The target is an HTH dtxR-type domain-containing protein from Nitrososphaerota.

Target sequence: MDILKEEALFVGTAEAEHVEMYLKAIWHIRERGEDVKISTIAKMLNIRKPSVFQMLKKLNAKDLVEYNKAGVTLTEEGEKIGSSMMRNSRLLGNLDG

Starting antibody Fv, with the heavy chain (HC) and light chain (LC) each numbered sequentially: VH: QVQLVQSGAEVKKPGASVKVSCKASGYTFTDYYMHWVRQAPGQRLEWMGDIEPDFVLIGYNQKFKGRVTITRDTSASTAYMELSSLRSEDTAVYYCARQDSAAPASWGQGTLVTVSS VL: DIVMTQSPLSLPVTPGEPASISCRSRQSLLYRNGYNALAWYLQKPGQSPQLLIYKVSNRFSGVPDRFSGSGSGTDFTLKISRVEAEDVGVYYCFQLVDIESTFGGGTKLEIK

Co-folded model of the target and the binder:
């Protein structure tokens, strides 16, 4: 409840879903034991690399990820959102793809 | 499988410039940082800089401030390191290395650059 | 830049005995999510450096299990449980934390 409420208040509903999609993708890649790279996120979400790059910069500025040359990692707040199973997310189905 | 093939040895005079190339094969060039590292005879490894070749995110060792330039040609899968205003203490073997995960792991064969008057 | 100090500078070891090499950073290598971007390399005489350990404790592919890494923050250790003749060379720690990466000064491992 609180995570979903805070996310909705933070951004509009469509933008909140977009942010959640990226954070869940990052979480899922890490849980598979894979390196979290722009190319992997782009492939998983079927999104072009420049768009992924720009979103990662936004997420870093919002303190939801740490993005550096060693890779992409989730912050504590990003972890809460990325690991959340509170919504019926169609993203989990797409990530199996 | 992953191969990094560097340009051949060079002999230069003080004040000249050198440009070392590193041609990559066996992987998607734009997916990995490329590092440049040198080693003067009998000396420690010295990191010179790196490049993320897709978005051209570059870091430099400040010791070489203004003398080192790192570039790449994505169509040729090749990284370059140029060192200008050469001095005798720049005599070294220069390496390129592809970063895996969080560490340079695949290394080129090295390029000896000799600076002598 | 983040200065990396290794000790000892020279490490003579009897074959079959353990060895331990220390690396200390002037600043913490710990990122917000517990990440430490610290690697260990071996450079054998006449060769390019070879990666042994990444992210403090992960052995790179093909590295024997007698090599292990540990530590966090500013203090890191590479251990060799039983030194073999092929382990001779110079060991370097390396940090990949910020824009400017750095190597330690090196530790020369020799058979005595």
């Amino acid at each position: 409840m609180d995570i979903l409420k805070e996310e909705a208040l933070f951004v509009g509903t469509a933008e909140a879903e977009h942010v959640e999609m990226y954070l869940k993708a990052i979480w899922h890649i890490r849980e598979r034991g894979e390196d979290v790279k722009i190319s992997t996120i782009a492939k998983m979400l079927n999104i072009r690399k420049p768009s992924v790059f720009q979103m990662l910069k936004k997420l870093n500025a919002k303190d939801l990820v740490e993005y550096n040359k060693a890779g992409v990692t989730l912050t504590e707040e990003g972890e809460k959102i990325g690991s959340s199973m509170m919504r019926n997310s169609r993203l989990l189905g797409n990530l199996d793809g | 499988q992953v191969q990094l093939v560097q340009s051949g040895a060079e002999v230069k005079k003080p004040g000249a410039s050198v440009k070392v190339s590193c041609k990559a094969s066996g992987y998607t060039f734009t997916d990995y940082y490329m590092h440049w590292v040198r080693q003067a005879p009998g000396q420690r490894l010295e990191w010179m800089g790196d490049i993320e070749p897709d978005f051209v995110l570059i870091g430099y060792n400040q010791k070489f401030k203004g003398r080192v330039t790192i570039t790449r040609d994505t169509s040729a899968s090749t990284a370059y390191m140029e060192l200008s205003s050469l001095r005798s203490e720049d005599t070294a073997v220069y390496y390129c290395a592809r970063q895996d995960s969080a560490a340079p792991a695949s290394w080129g064969q090295g390029t000896l650059v000799t600076v002598s008057s | 830049d983040i200065v990396m100090t290794q000790s000892p500078l020279s490490l003579p070891v009897t074959p079959g005995e353990p060895a331990s090499i220390s690396c200390r950073s002037r600043q913490s290598l710990l990122y917000r999510n517990g990440y430490n971007a610290l690697a260990w390399y071996l450079q054998k005489p006449g060769q390019s450096p070879q990666l042994l350990i990444y992210k403090v404790s992960n052995r790179f592919s093909g590295v024997p299990d007698r090599f292990s890494g540990s530590g966090s923050g500013t203090d890191f250790t590479l251990k060799i449980s039983r030194v073999e003749a092929e382990d001779v060379g110079v060991y370097y720690c390396f940090q990949l934390v910020d824009i400017e990466s750095t190597f330690g000064g090196g530790t020369k491992l020799e058979i005595k």

All structures and changes in binding described here are computed predictions, not measurements.

## Design 1: LC 31, 33 and 99

With LC Y31→A / LC N33→R / LC I99→M, the antibody is predicted to bind worse. In the parent sequence, LC Y31 of CDR-L1 lies against target E66 and N68, and LC N33 hydrogen-bonds to the backbone of target L74. Alanine gives up the ring's contact surface, which may contribute to the loss. LC I99 bonds to target K69 through its backbone, as methionine could too. The variant has no reliable pose, so its new contacts are unknown.

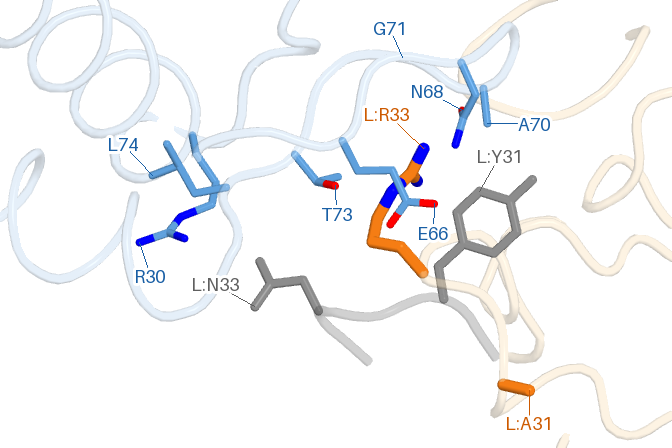
LC N33→R / LC Y31→A overlaid on the parent pose near target E66, N68 and L74, with old side chains gray, new ones orange and target residues blue. Throughout, dashed lines are the polar contacts of just the one model drawn; the text counts only contacts that most of the models share.

## Design 2: HC 50 and 99, LC 31

The predicted effect of HC D50→E / HC Q99→Y / LC Y31→L is strongly negative. Target K69 sits in a loop, where HC D50 pairs with its charge and HC Q99 hydrogen-bonds to its backbone. Glutamate keeps the charge but moves it outward, and tyrosine replaces an amide with a bulky ring. Either could disturb the fit, although no dependable complex emerges to show it.

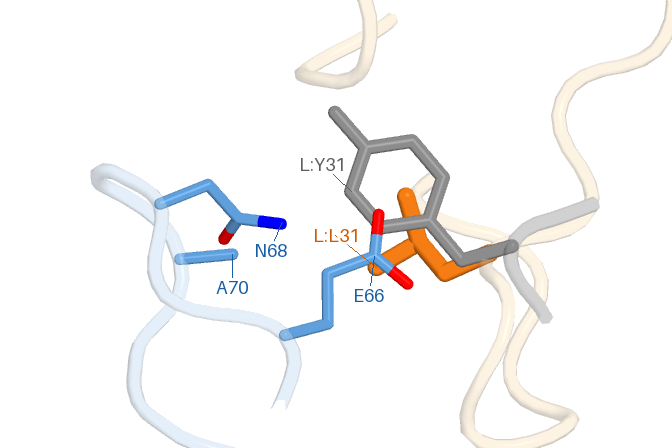
LC Y31→L overlaid on the parent pose beside target E66, N68 and A70.

## Design 3: HC 50 and 54, LC 35

HC D50→V / HC D54→S / LC Y35→S is expected to be a much weaker binder. The aspartates, both in CDR-H2, form salt bridges with target K69 and K49 respectively, while LC Y35 rests on target A70. The model cannot place this variant with confidence, but leaving both lysines with less countercharge is a plausible cause.

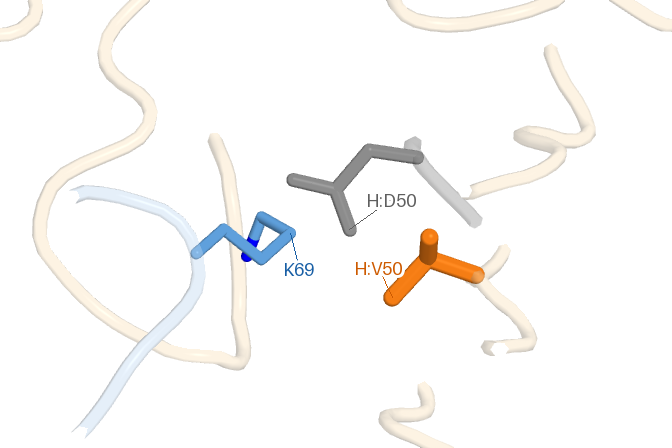
HC D50→V beside target K69.

## Design 4: HC 32 and 35, LC 32

Predicted affinity decreases sharply with HC Y32→R / HC H35→Q / LC R32→K. HC Y32 only grazes target K37, and HC H35 has no lasting target contact. LC R32 forms salt bridges with target D63 and E66 and bonds to the backbone of target V65. Lysine keeps the charge but lacks arginine's flat array of hydrogen-bond donors. With the new pose uncertain, the HC mutations could equally be responsible.

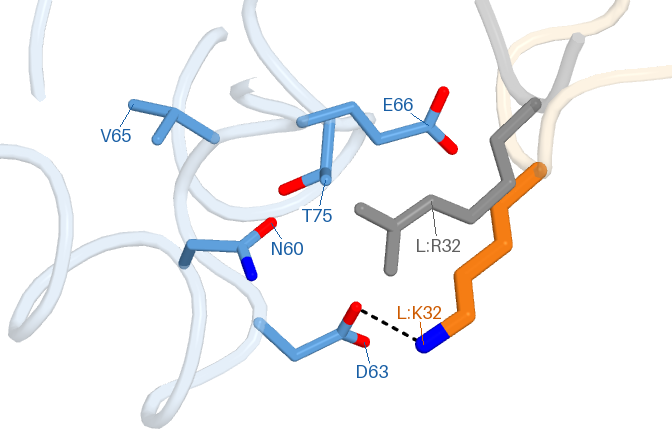
LC R32→K near target D63, V65 and E66.

## Design 5: HC 33, LC 35

The combination HC Y33→I / LC Y35→K is predicted to bind far worse, and yields no trustworthy pose. The parent tyrosines lie against target K69 and A70 respectively. An aromatic face suits the long hydrocarbon stem of lysine, and branched isoleucine may cover it poorly. The new LC lysine also brings positive charge near a loop that already carries it.

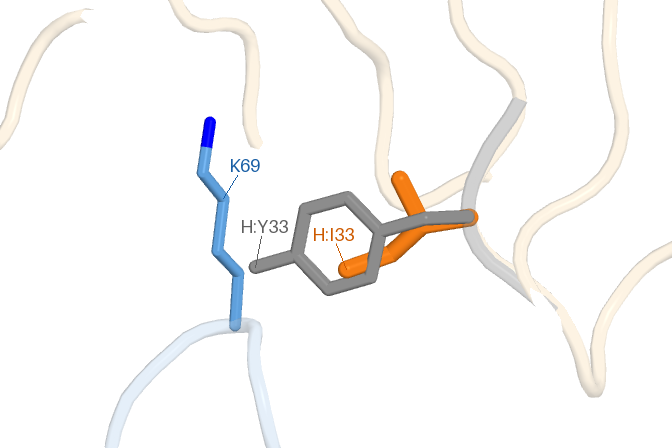
HC Y33→I overlaid on the parent pose next to target K69.

## Design 6: HC 32, LC 32

For HC Y32→I / LC R32→M, predicted affinity falls steeply. Methionine is long and flexible, but cannot reproduce the salt bridges of LC R32 to target D63 and E66. HC Y32 has little target contact to lose, though its ring may support CDR-H1. The binding mode is unresolved, and the two effects cannot be separated.

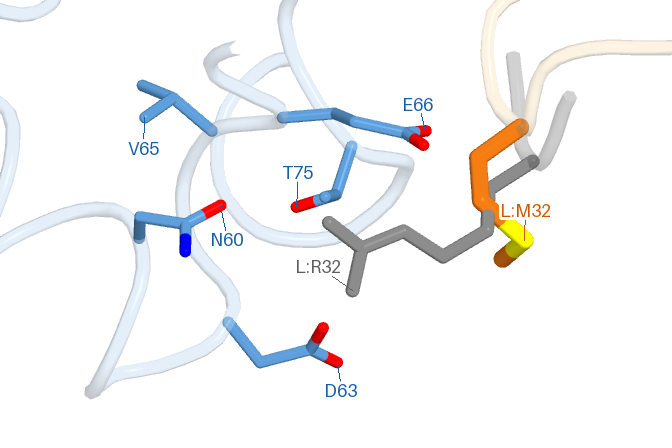
LC R32→M overlaid on the parent pose near target D63, V65 and E66.

## Design 7: HC 31, 33 and 101

HC D31→R / HC Y33→K / HC S101→A has a large negative predicted effect. Originally, HC D31 pairs with target K49, HC Y33 lies along target K69, and HC S101 hydrogen-bonds to target D35. The mutations remove that hydroxyl and put positive side chains where the parent meets lysines. Repulsion is a likely explanation, though there is no firm pose to confirm it.

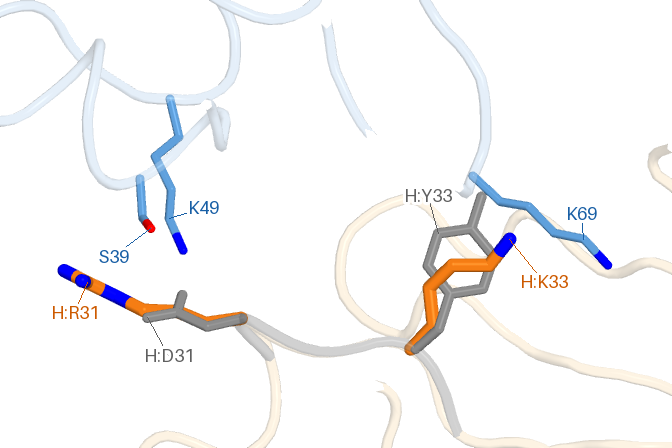
HC D31→R / HC Y33→K overlaid on the parent pose near target S39, K49 and K69.

## Design 8: LC 31 and 32

LC Y31→G / LC R32→K is expected to be a weaker binder. Both parent residues touch target E66. Glycine removes the ring and may loosen CDR-L1, while lysine alters the hydrogen-bonding geometry. Again the pose is uncertain. The predicted loss is smaller than in design 4, which shares LC R32→K, suggesting that the HC mutations there add a cost.

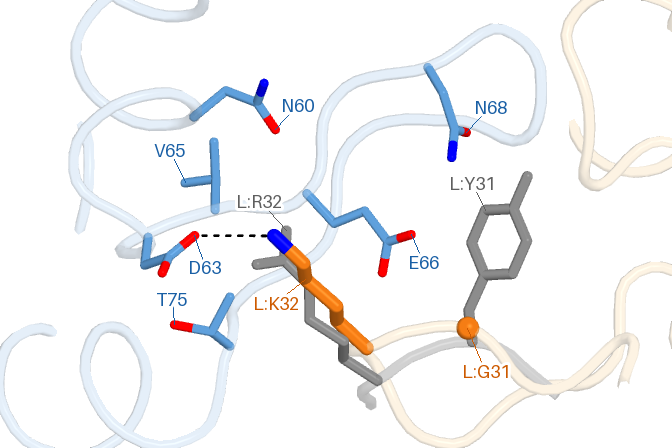
LC R32→K / LC Y31→G near target D63, E66 and N68.

## Design 9: HC 54 and 55, LC 32

With HC D54→S / HC F55→D / LC R32→M, the Fv is predicted to bind much worse. HC F55 nestles among target I38, K49, P50 and F53, a largely nonpolar patch on the helices where aspartate would be costly to bury. The other mutations remove the charges that pair with target K49, D63 and E66. No convincing complex is found, and any of these losses could contribute.

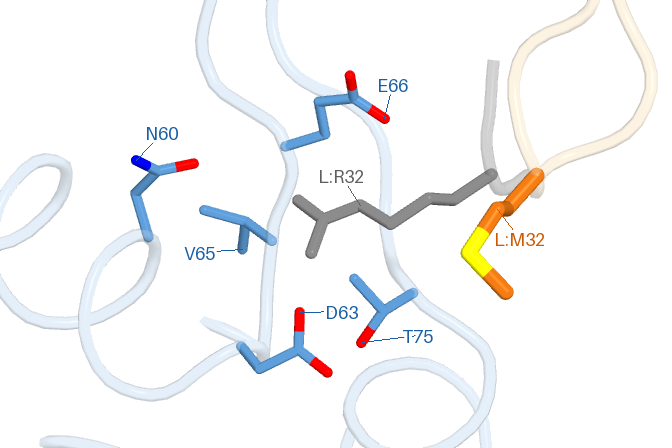
LC R32→M overlaid on the parent pose beside target D63, V65 and E66.

## Design 10: HC 31 and 99, LC 31

A large decrease in affinity is predicted for HC D31→M / HC Q99→W / LC Y31→Q. Methionine cannot keep the salt bridge to target K49, tryptophan may crowd the backbone of target K69, and glutamine offers target E66 and N68 no ring. These are inferences from the parent's contacts, since the variant's placement is unreliable.

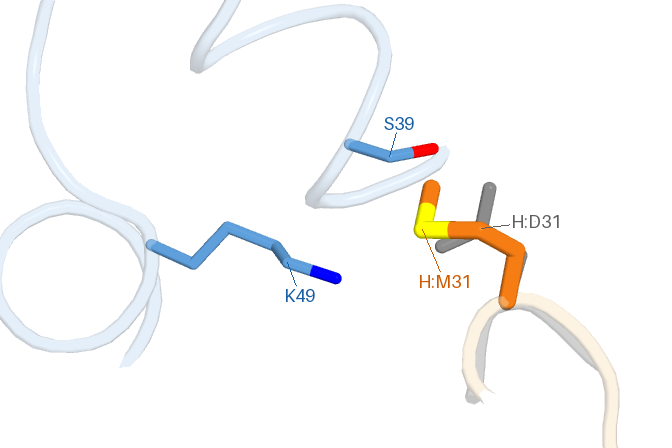
HC D31→M overlaid on the parent pose near target S39 and K49.

## Design 11: HC 33 and 102, LC 33

HC Y33→W / HC A102→L / LC N33→P is predicted to bind better. Tryptophan keeps the contact with target K69 and extends it to N68, while leucine presents a larger side chain to target A70. Proline gives up the bond to target L74 and only brushes target R30 and E79.

Elsewhere, the HC T30 backbone bonds to target K49 and HC L57 meets target Y67. Some changes look unfavorable: HC D100 approaches the like charge of target D35, HC S101 loses its side-chain bond to that residue, and LC Y31 and LC R32 let go of target N68 and D63 respectively. Fuller coverage of the target loop may outweigh these costs, though no mutation is isolated. This design becomes the parent sequence.

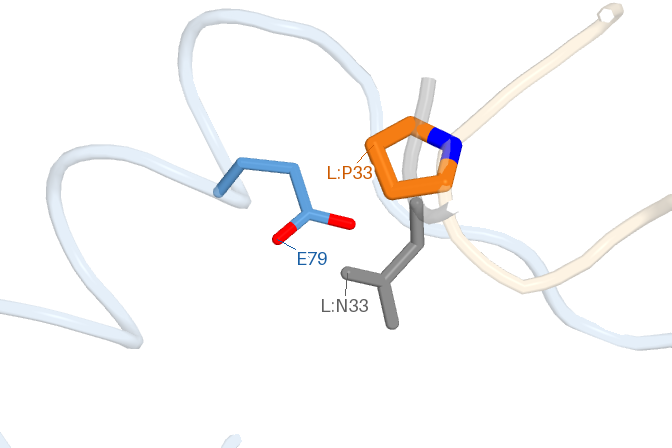
LC N33→P near target E79, with the earlier binder overlaid on the new pose.

## Design 12: HC 101, LC 35

Predicted affinity increases with HC S101→H / LC Y35→E. The serine's backbone bonds to target D35, whereas histidine makes only glancing contact. LC Y35 by now just skims target A70 and T73, and glutamate finds no steady partner. LC R32 comes to lie against target R30 and leaves target E66 and T75, while LC Y31 loses a hydrogen bond to target E66.

These contacts do not explain the gain, but they suggest that the grip on target E66 is dispensable in this background. Both mutations are carried into the parent sequence.

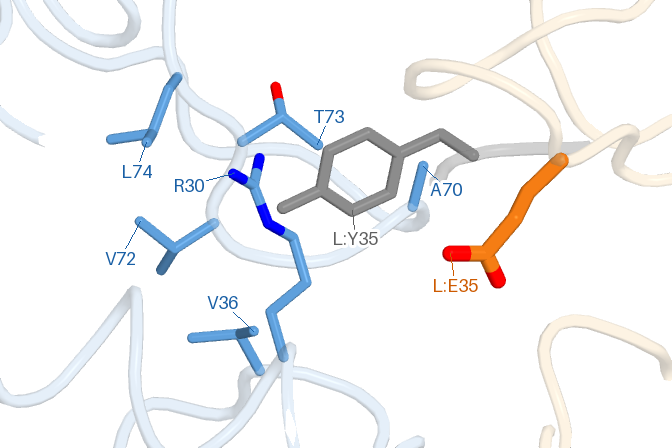
LC Y35→E near target R30, A70 and T73.

## Design 13: HC 50 and 55

HC D50→Y / HC F55→L is expected to be a far weaker binder. Tyrosine cannot form the salt bridge to target K69. Leucine remains hydrophobic, but may fill the patch of target I38, K49, P50 and F53 less well than phenylalanine. No well-defined pose distinguishes these explanations.

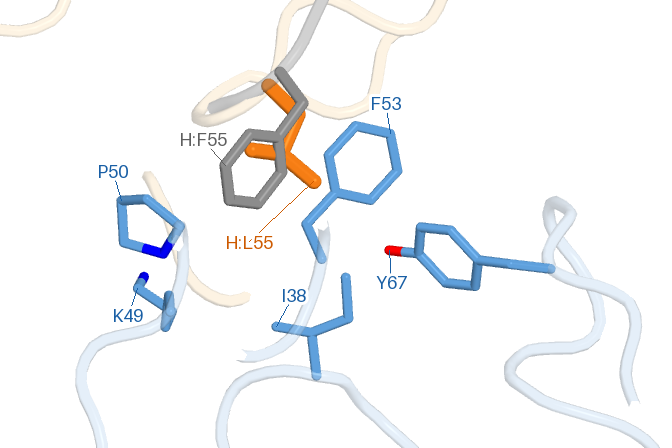
HC F55→L among target I38, K49, P50, F53 and Y67.

## Design 14: HC 31, LC 55 and 99

The predicted effect of HC D31→G / LC K55→N / LC I99→Q is strongly negative. Glycine loses the salt bridge to target K49 and the contact with target S39, merely grazing target K37, and the neighboring HC T30 also releases target K49. Asparagine loses the salt bridge that LC K55 makes with target D35. LC Q99 preserves the backbone bond to target K69, so the missing charge pairs are the likelier cause.

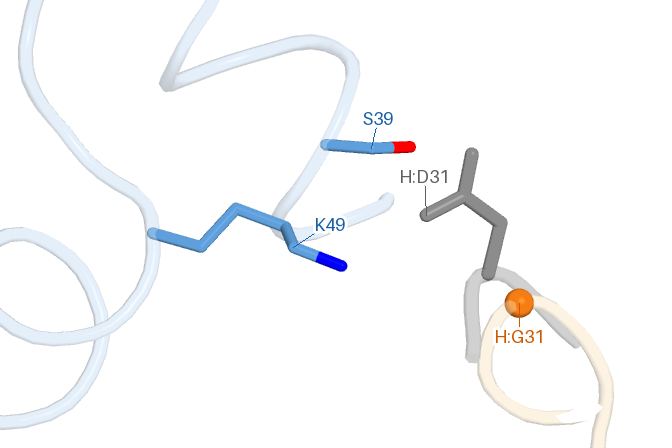
HC D31→G near target S39 and K49.

## Design 15: HC 102, LC 97

With HC L102→A / LC V97→L, predicted affinity decreases greatly. In the parent, HC L102 of CDR-H3 spans target D35 and A70, a reach that alanine lacks. LC V97 has no steady target contact, so leucine might act through the shape of CDR-L3. The pose becomes uncertain, although the starting sequence accommodates HC A102, so the LC mutation or the changed surroundings probably matter too.

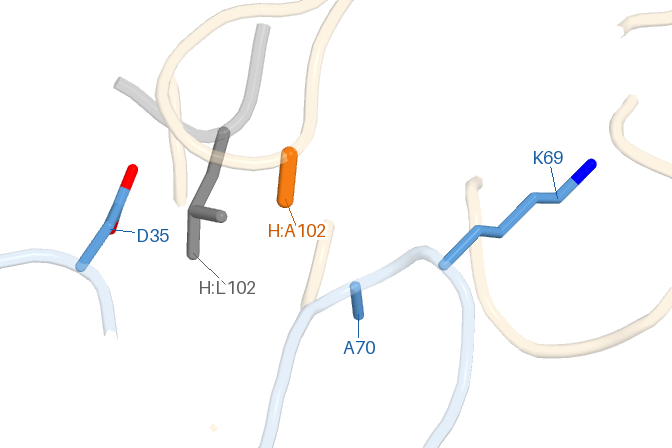
HC L102→A near target D35, K69 and A70.

## Design 16: HC 52 and 54

HC E52→D / HC D54→E is predicted to bind better. HC E52 hardly reaches target Y67, whereas the shorter aspartate hydrogen-bonds to it. HC E54 keeps the salt bridge to target K49 and also lies against that residue. HC W33 gains packing and a hydrogen bond with target Y67, while HC L57 loses touch with target F53. With charge unchanged, better-matched side-chain lengths are a plausible reason. Both mutations are kept.

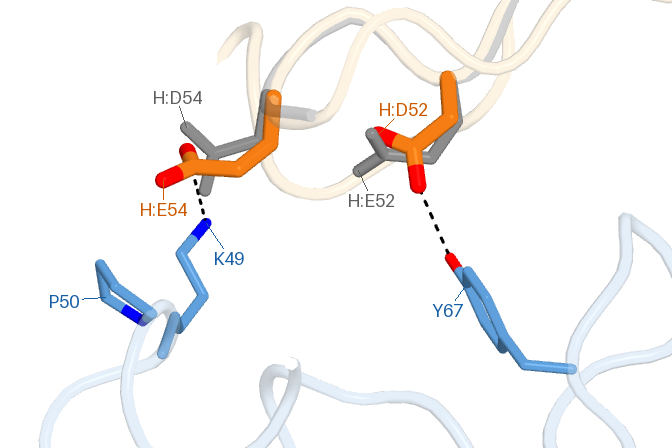
HC D54→E / HC E52→D near target K49, P50 and Y67.

## What the target wants

Design 16 is the best overall, with a confidently modelled interface and much stronger predicted binding than the starting antibody. It carries HC Y33→W / HC E52→D / HC D54→E / HC S101→H / HC A102→L / LC N33→P / LC Y35→E.

Final sequence: VH: QVQLVQSGAEVKKPGASVKVSCKASGYTFTDYWMHWVRQAPGQRLEWMGDIDPEFVLIGYNQKFKGRVTITRDTSASTAYMELSSLRSEDTAVYYCARQDHLAPASWGQGTLVTVSS VL: DIVMTQSPLSLPVTPGEPASISCRSRQSLLYRPGENALAWYLQKPGQSPQLLIYKVSNRFSGVPDRFSGSGSGTDFTLKISRVEAEDVGVYYCFQLVDIESTFGGGTKLEIK

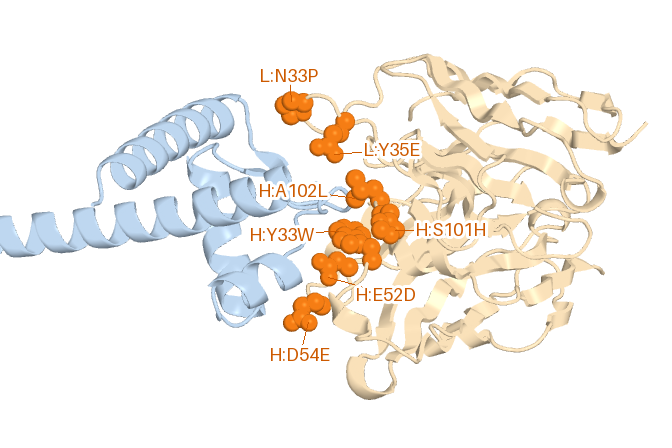
The final complex, with the target pale blue, the binder pale orange and side chains that differ from the start as orange spheres.

The predictions favor a binder built around target K49 and K69. Target K49 takes acidic partners at HC 31 and HC 54, with phenylalanine at HC 55 covering the adjacent nonpolar patch. Target K69 takes aspartate at HC 50, tryptophan at HC 33, and hydrogen bonds from HC Q99, LC S101 and the LC I99 backbone. Around these anchors, the favored design has a short acid at HC 52 for target Y67, a positive LC K55 for target D35, and hydrophobic cover for target A70 from HC L102, LC L96 and LC Y31.

Because mutations come in groups, individual preferences remain inferences. The predictions argue against neutralizing or reversing the acids that face the lysines, replacing the rings at HC 33, HC 55 or LC 31 with nonaromatic side chains, and putting bulky aromatics at HC 50 or HC 99. Contacts at the CDR-L1 edge are more adaptable, though every design that replaces LC R32 is predicted to bind worse.